User: What surface does this 68-residue minibinder cover on its target, an Apea-like HEPN domain-containing protein from a Candidatus Pacearchaeota archaeon?

Target: MNKKEMRYEVIELAILLENYLDEEITTFFGLSSWDASYHTQINIERDIFVKYFLRYMSLSKKFEIIKKLIESMGEKLYEEFSADEKKFIEIRNKYAHTLYPEVEENFMPKMEIDRVKLQQKDWGKMYKEAKTLYLKILKEMDSKFYTREPRRRKHIRFDQRHLLNVIESYEKELR

Starting binder: MKRKKKKSKTPKEKKRKFVSNLLSVLDIFADQFFDIVKNGSHDPDVDILLIVFEIVLKRIKRYIKLFM

The two are predicted to dock like this:
Amino acid sequence: MNKKEMRYEVIELAILLENYLDEEITTFFGLSSWDASYHTQINIERDIFVKYFLRYMSLSKKFEIIKKLIESMGEKLYEEFSADEKKFIEIRNKYAHTLYPEVEENFMPKMEIDRVKLQQKDWGKMYKEAKTLYLKILKEMDSKFYTREPRRRKHIRFDQRHLLNVIESYEKELR
Amino acid sequence: MKRKKKKSKTPKEKKRKFVSNLLSVLDIFADQFFDIVKNGSHDPDVDILLIVFEIVLKRIKRYIKLFM
């Protein structure tokens, strides 16, 4: 797998994780995608809330909200959850901010090429770590939200099916 | 082997914890709201921002009512 493919996959994992957080936040406030599909007023309110409020919120702020929501339900996240969250976001940021992940030397001064190569030397390790952290973080949050609301498994079956496919794919790769 | 899981909190303590965490979420929402207003590059229509504010208050008020 080349570095461009690793970058796209890590960024996609961050998008999937952010979408999961948006659904859990909206569900807590009675604006779930399922409720919106049955009620026009909820659909309008959800669309405005997501588009004009959550869209401008950083992934880090969404995690802060989620941790408070899980605590409010009387649940606890594993001790290193916040450290794992920060590490995942750090890796995503490194991938998002790296220029020319597949650099051709004839387009850059040698000094710049050497700096980019140094920044990229741990990309394979960070890629594997990002996938491991994604799975660990997602499984933890899923265990807290689905255990307390079994009916929600029914309501978010499309998101759950995608999550299960991602987990199965990574478990096969890690074997 | 039988394991008895101790109840760590009374119902009143659970309600206090819930309200405390909800107030923390409200602080995060308020910070985000002011960040949107201060970040003029996205300059949403004031009417849209008022609708967002109304939605947030309506939902928070609902949860306070349920636990009062």

Model: Two binder helices lie across a mostly helical, hydrophobic patch that includes target F28, F29, F49, Y52, F53, M57 and I65, bordered by charged target E45, K61 and K68. The structures are predictions, and every change in binding is computed from them rather than measured.

User: What happens with binder mutations I28D, D31E and Q32Y?

Model: I28 rests against target E64 and I65, and D31 grazes target K61. Q32 touches target F53 and M57 and hydrogen-bonds to target K61 and the Y56 backbone. The mutant underperforms badly in silico, so the start remains the working design. It cannot be placed reliably; burying an acid or crowding in a tyrosine could be responsible.

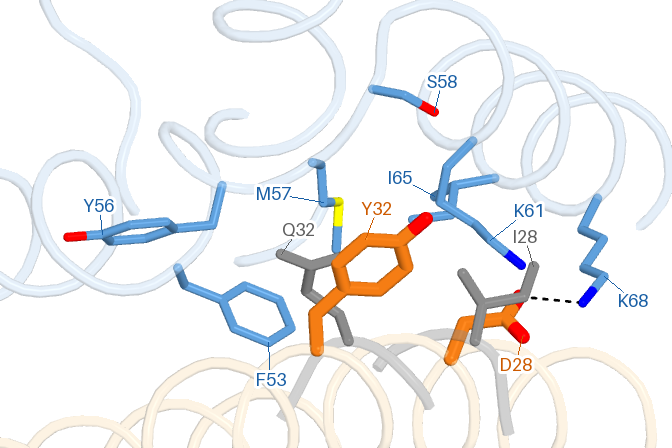
Q32Y and I28D near target F53, K61 and I65, with old side chains gray, new ones orange and target residues blue. These views use one predicted model apiece and draw its polar contacts as dashes; some don't hold up in repeat predictions, and the text doesn't count them.

User: What about F29Y with R59Q?

Model: Binder F29 nestles among target F29, F53, M57 and I65. R59 touches target L31 and F29, hydrogen-bonds to the latter's backbone and pairs with target E45. This mutant is expected to be a far weaker binder, and no dependable pose emerges. A buried hydroxyl, the lost salt bridge or both may explain it.

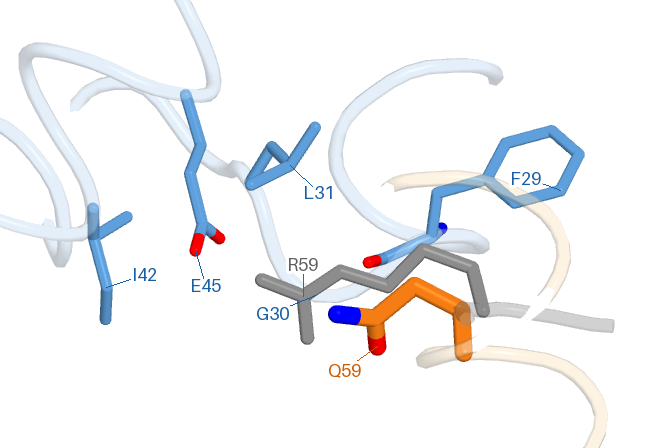
R59Q beside target F29, L31 and E45.

User: And I48K?

Model: Binder I48 leans on target Y52. The mutant outperforms the start in silico and becomes the working design. Lysine reaches both target I48 and Y52, plausibly using its carbon chain while its charge stays exposed. The binder also shifts, bringing L22 against target F28 and D45 against target Y52 while parting K58 from target E45, so the benefit may not be local.

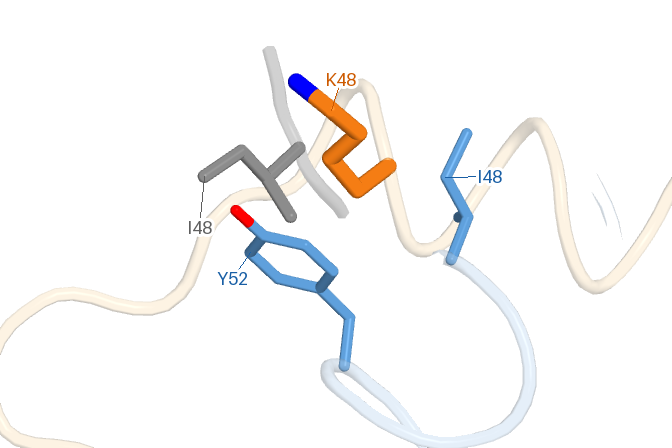
I48K beside target I48 and Y52.

User: How do K17Y, Q32N and Y63K fare?

Model: K17 forms a salt bridge with target E71, Q32 retains its starting contacts, and Y63 touches target F28 and hydrogen-bonds to its backbone. A stronger binder is expected, and all three carry forward. Y17 lies against target E71. N32 still touches target F53 and M57, now hydrogen-bonding to the F53 backbone. K63 keeps its predecessor's contacts and adds target F29, while binder D31 gains a salt bridge to target K61. The fit may be closer, but no single mutation can take the credit.

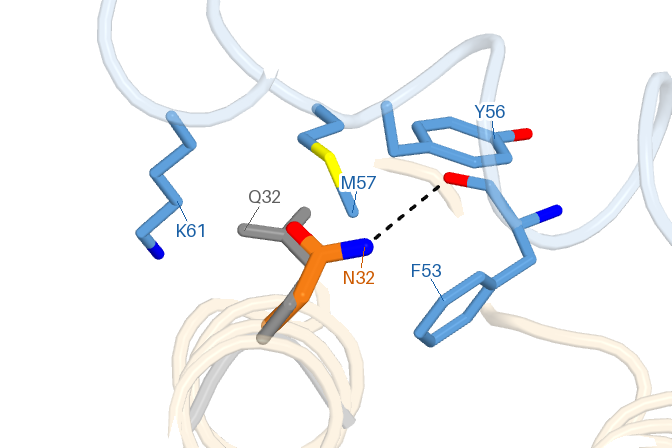
Q32N among target F53, Y56, M57 and K61.

User: What does L22V do?

Model: L22, in the first helix, meets target F28. The mutant underperforms the working design in silico. Valine still reaches that ring, but distant contacts with target Y52 and I48 are lost, suggesting that the shorter side chain seats the binder differently.

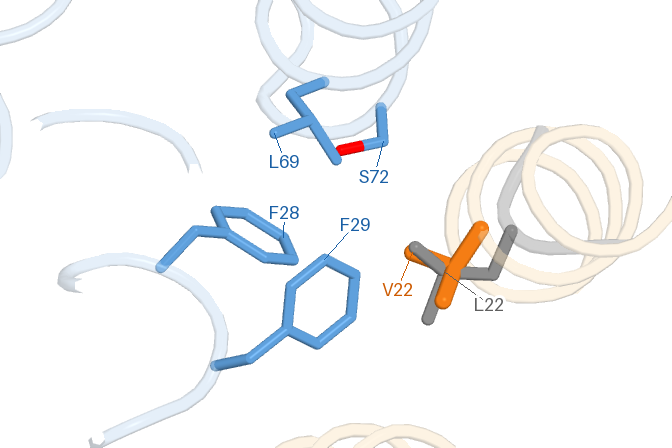
L22V near target F28, F29, L69 and S72.

User: And D27G?

Model: D27, on the same helix, has no lasting target contact. Predicted binding is about the same, and the mutation is not kept. Glycine makes no steady contact either, and although binder F33 loses touch with target F53, position 27 seems to matter little.

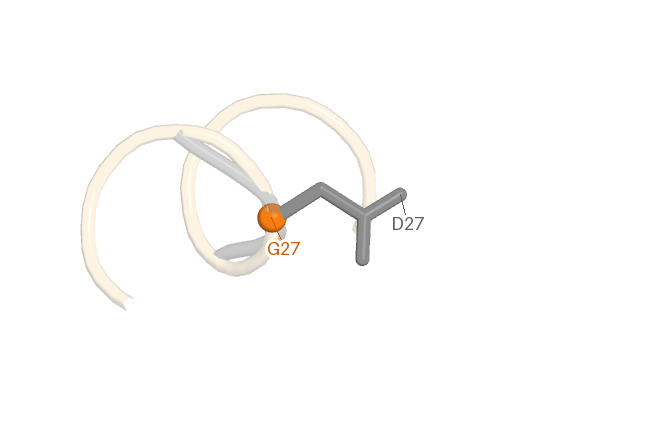
D27G, with no target residue close enough to draw.

User: What about K6Y with S24D?

Model: K6 sits in a loop without a steady partner, and S24 touches target K68. The pair outperforms in silico and joins the working design. Y6 settles against target M73 and G74, while D24 forms a salt bridge with target K68. The wider footprint, the charge pairing or both could account for the gain.

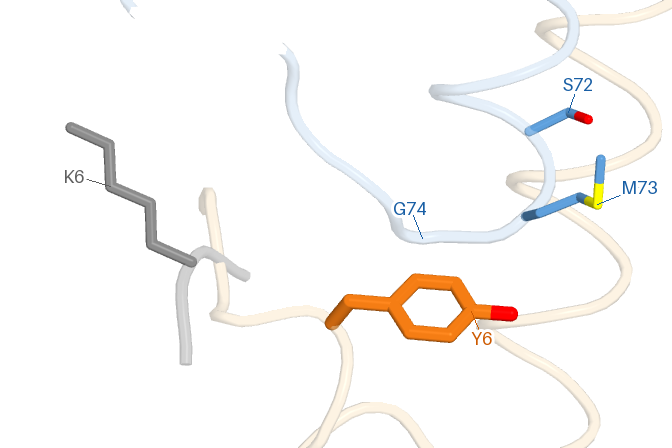
K6Y near target S72, M73 and G74, with the old binder laid onto the new pose.

User: How does L22M compare?

Model: L22 again starts against target F28. The mutant performs about level in silico, so leucine stays. Methionine touches both target F28 and F29, and probably preserves a reach that valine lacks.

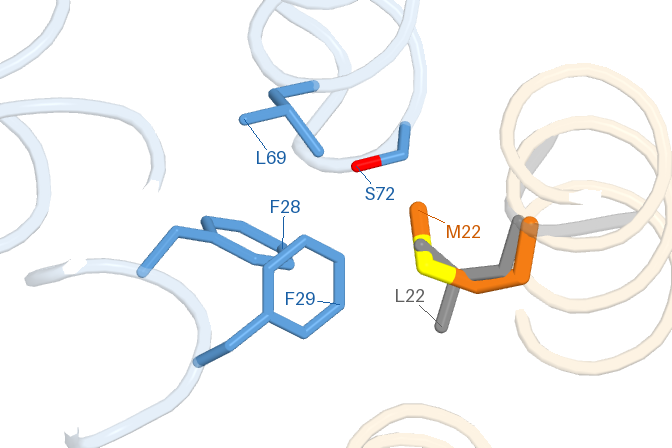
L22M near target F28, F29, L69 and S72.

User: What follows from N21L?

Model: N21 lies against target E71 and S72. The mutant is expected to be a much weaker binder. Leucine keeps those neighbors and Y17 gains a hydrogen bond to target E71, but Y6 leaves target M73 and G74, and F18 leaves target F28. A hydrophobic side chain at this polar spot may disturb the surrounding packing.

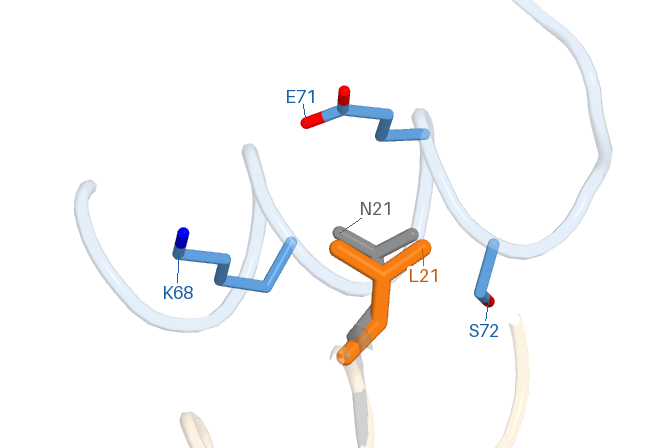
N21L beside target K68, E71 and S72.

User: And F33H?

Model: F33 rests on target F53. Histidine underperforms in silico. It still meets that ring, but N32 loses its hydrogen bond to the target F53 backbone. The smaller, more polar ring probably suits this hydrophobic surface less well.

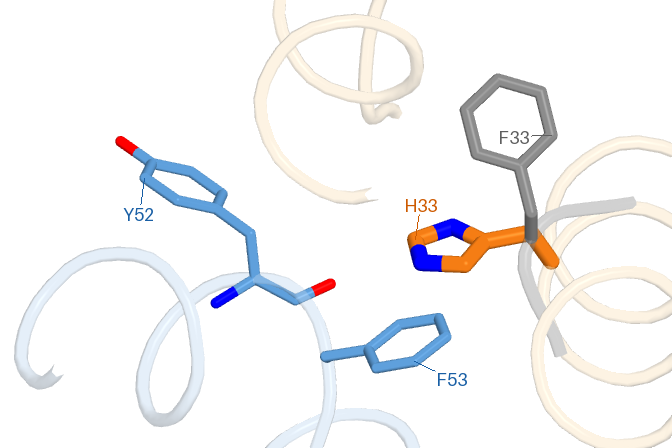
F33H beside target Y52 and F53.

User: What about L22M, V52I and V56L together?

Model: L22 touches target F28. In the second helix, V52 meets target I48, F49 and F53, and V56 meets target F49. The result is expected to be a weaker binder. I52 adds target Y52, and M22 and L56 both add target F29, yet the first helix loses contacts with target K61, I65 and E71. The combined bulk may push it away.

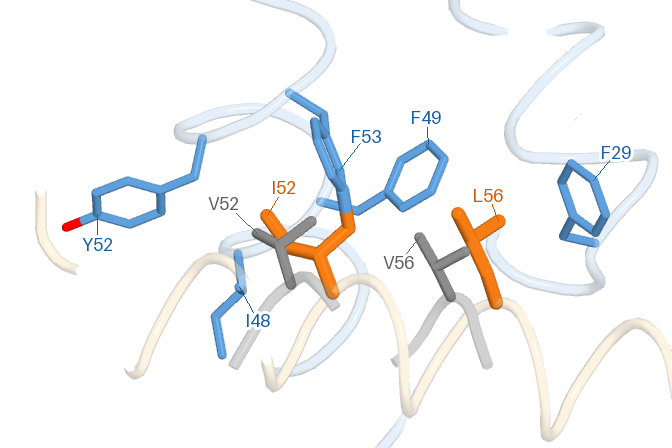
V52I and V56L among target F29, I48, F49, Y52 and F53.

User: And V56L with K61A?

Model: V56 touches target F49, while binder K61 has no steady partner. In silico there is little change, and neither mutation is kept. L56 adds target F53, and A61 stays clear of the target. The salt bridge from K58 to target E45, present again in the working design, is lost. Leucine seems tolerable at position 56 in this combination.

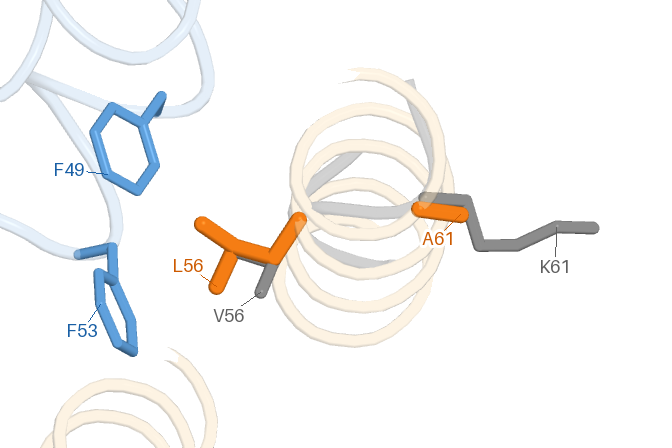
V56L and K61A, shown with target F49 and F53.

User: How about G40Y, D45L and I55V?

Model: In the loop between the helices, G40 has no stable contact and D45 touches target Y52; further along, I55 meets target E45. The trio underperforms in silico. Y40 and L45 both reach target Y56 and the earlier partners remain, so the contacts do not explain the decline.

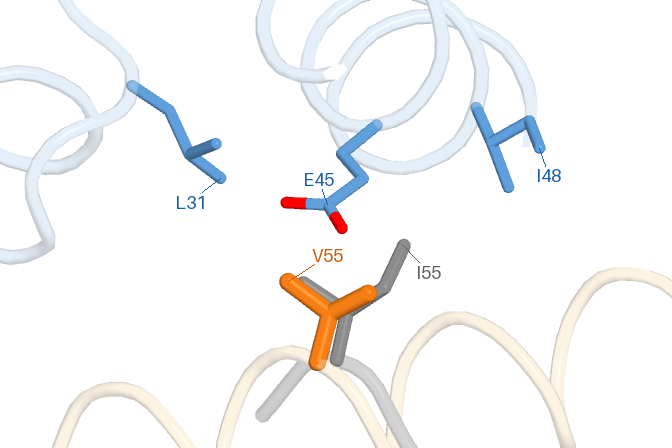
I55V near target L31, E45 and I48.

User: What do N21L, G40Y and L49A give?

Model: N21 meets target E71 and S72, G40 lacks a partner, and L49 only brushes target Y52 and F53. A far weaker binder is expected. L21 keeps the same neighbors, Y40 skims target Y56, and A49 makes no steady contact. As with N21L alone, Y6 loses target M73 and F18 loses target F28, which points toward position 21.

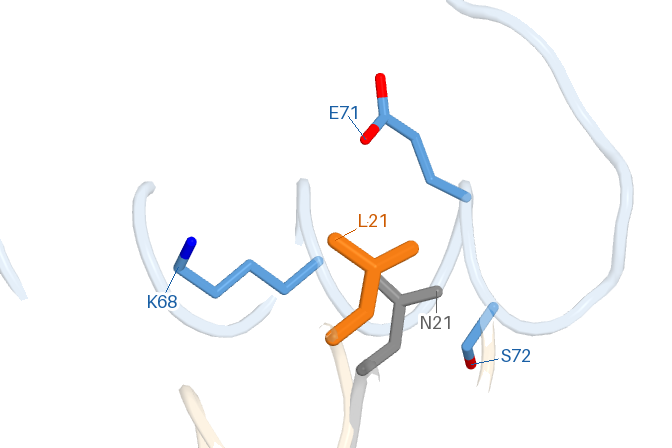
N21L with target K68, E71 and S72.

User: And D24E, H42F and V56F?

Model: D24 pairs with target K68, loop residue H42 touches target Y56, and V56 meets target F49. This mutant underperforms in silico. E24 preserves the salt bridge, F42 moves to target Y52, and F56 spans target F29, F49 and F53. Binder F29 loses target F29 and N32 loses its packing against target F53, perhaps through crowding by the new ring at 56, though that mutation is not isolated.

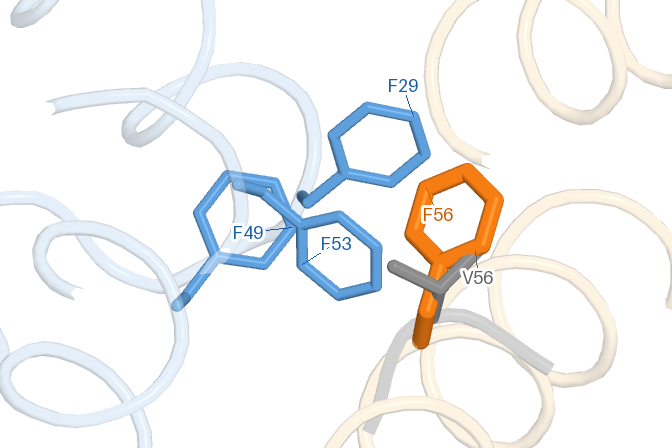
V56F among target F29, F49 and F53.

User: What happens with F18L, I36L and V52R?

Model: F18 touches target F28 and S72, I36 touches target F53 and Y56, and V52 sits among target I48, F49 and F53. In silico, the mutant underperforms by a wide margin. L18 retains only target S72, and L36 only target Y56. R52 keeps target I48 and hydrogen-bonds to target Y52 but leaves both phenylalanines. Each position gives up an aromatic partner, which likely outweighs the new bond.

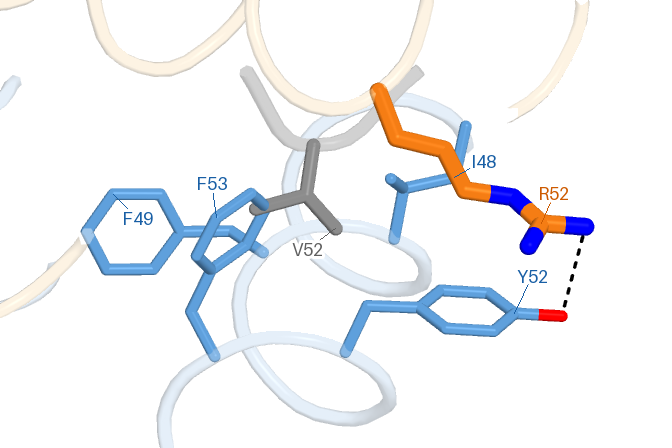
V52R near target I48, F49, Y52 and F53.

User: Which design is best overall?

Model: The working design carrying K6Y, K17Y, S24D, Q32N, I48K and Y63K. It is expected to be a much stronger binder than the start, and its interface is predicted with confidence.

Final binder: MKRKKYKSKTPKEKKRYFVSNLLDVLDIFADNFFDIVKNGSHDPDVDKLLIVFEIVLKRIKRKIKLFM

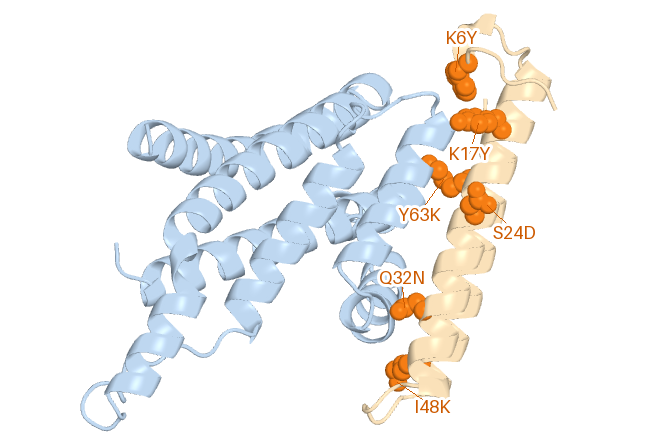
The whole final complex, with the target pale blue, the binder pale orange and side chains that differ from the start as orange spheres.

User: What does this target want from a binder?

Model: The predictions favor a hydrophobic center, with binder F29 and F33 against target F53, compact V52 and V56 against target F49, and I28 against target I65. Target F28 is covered by F18 and by leucine or methionine at 22. Polar partners surround this center: D24 for target K68, D35 for target K61, R59 for target E45, and N32 and K63 for the target backbone. At the edges, the favored design has lysine at 48 and tyrosines at 6 and 17.

The predictions argue against leucine at binder position 21, valine at 22 and histidine at 33. Less certainly, since those mutations come in groups, they also disfavor putting charge at 28 or 52, or adding too much bulk around 52 and 56.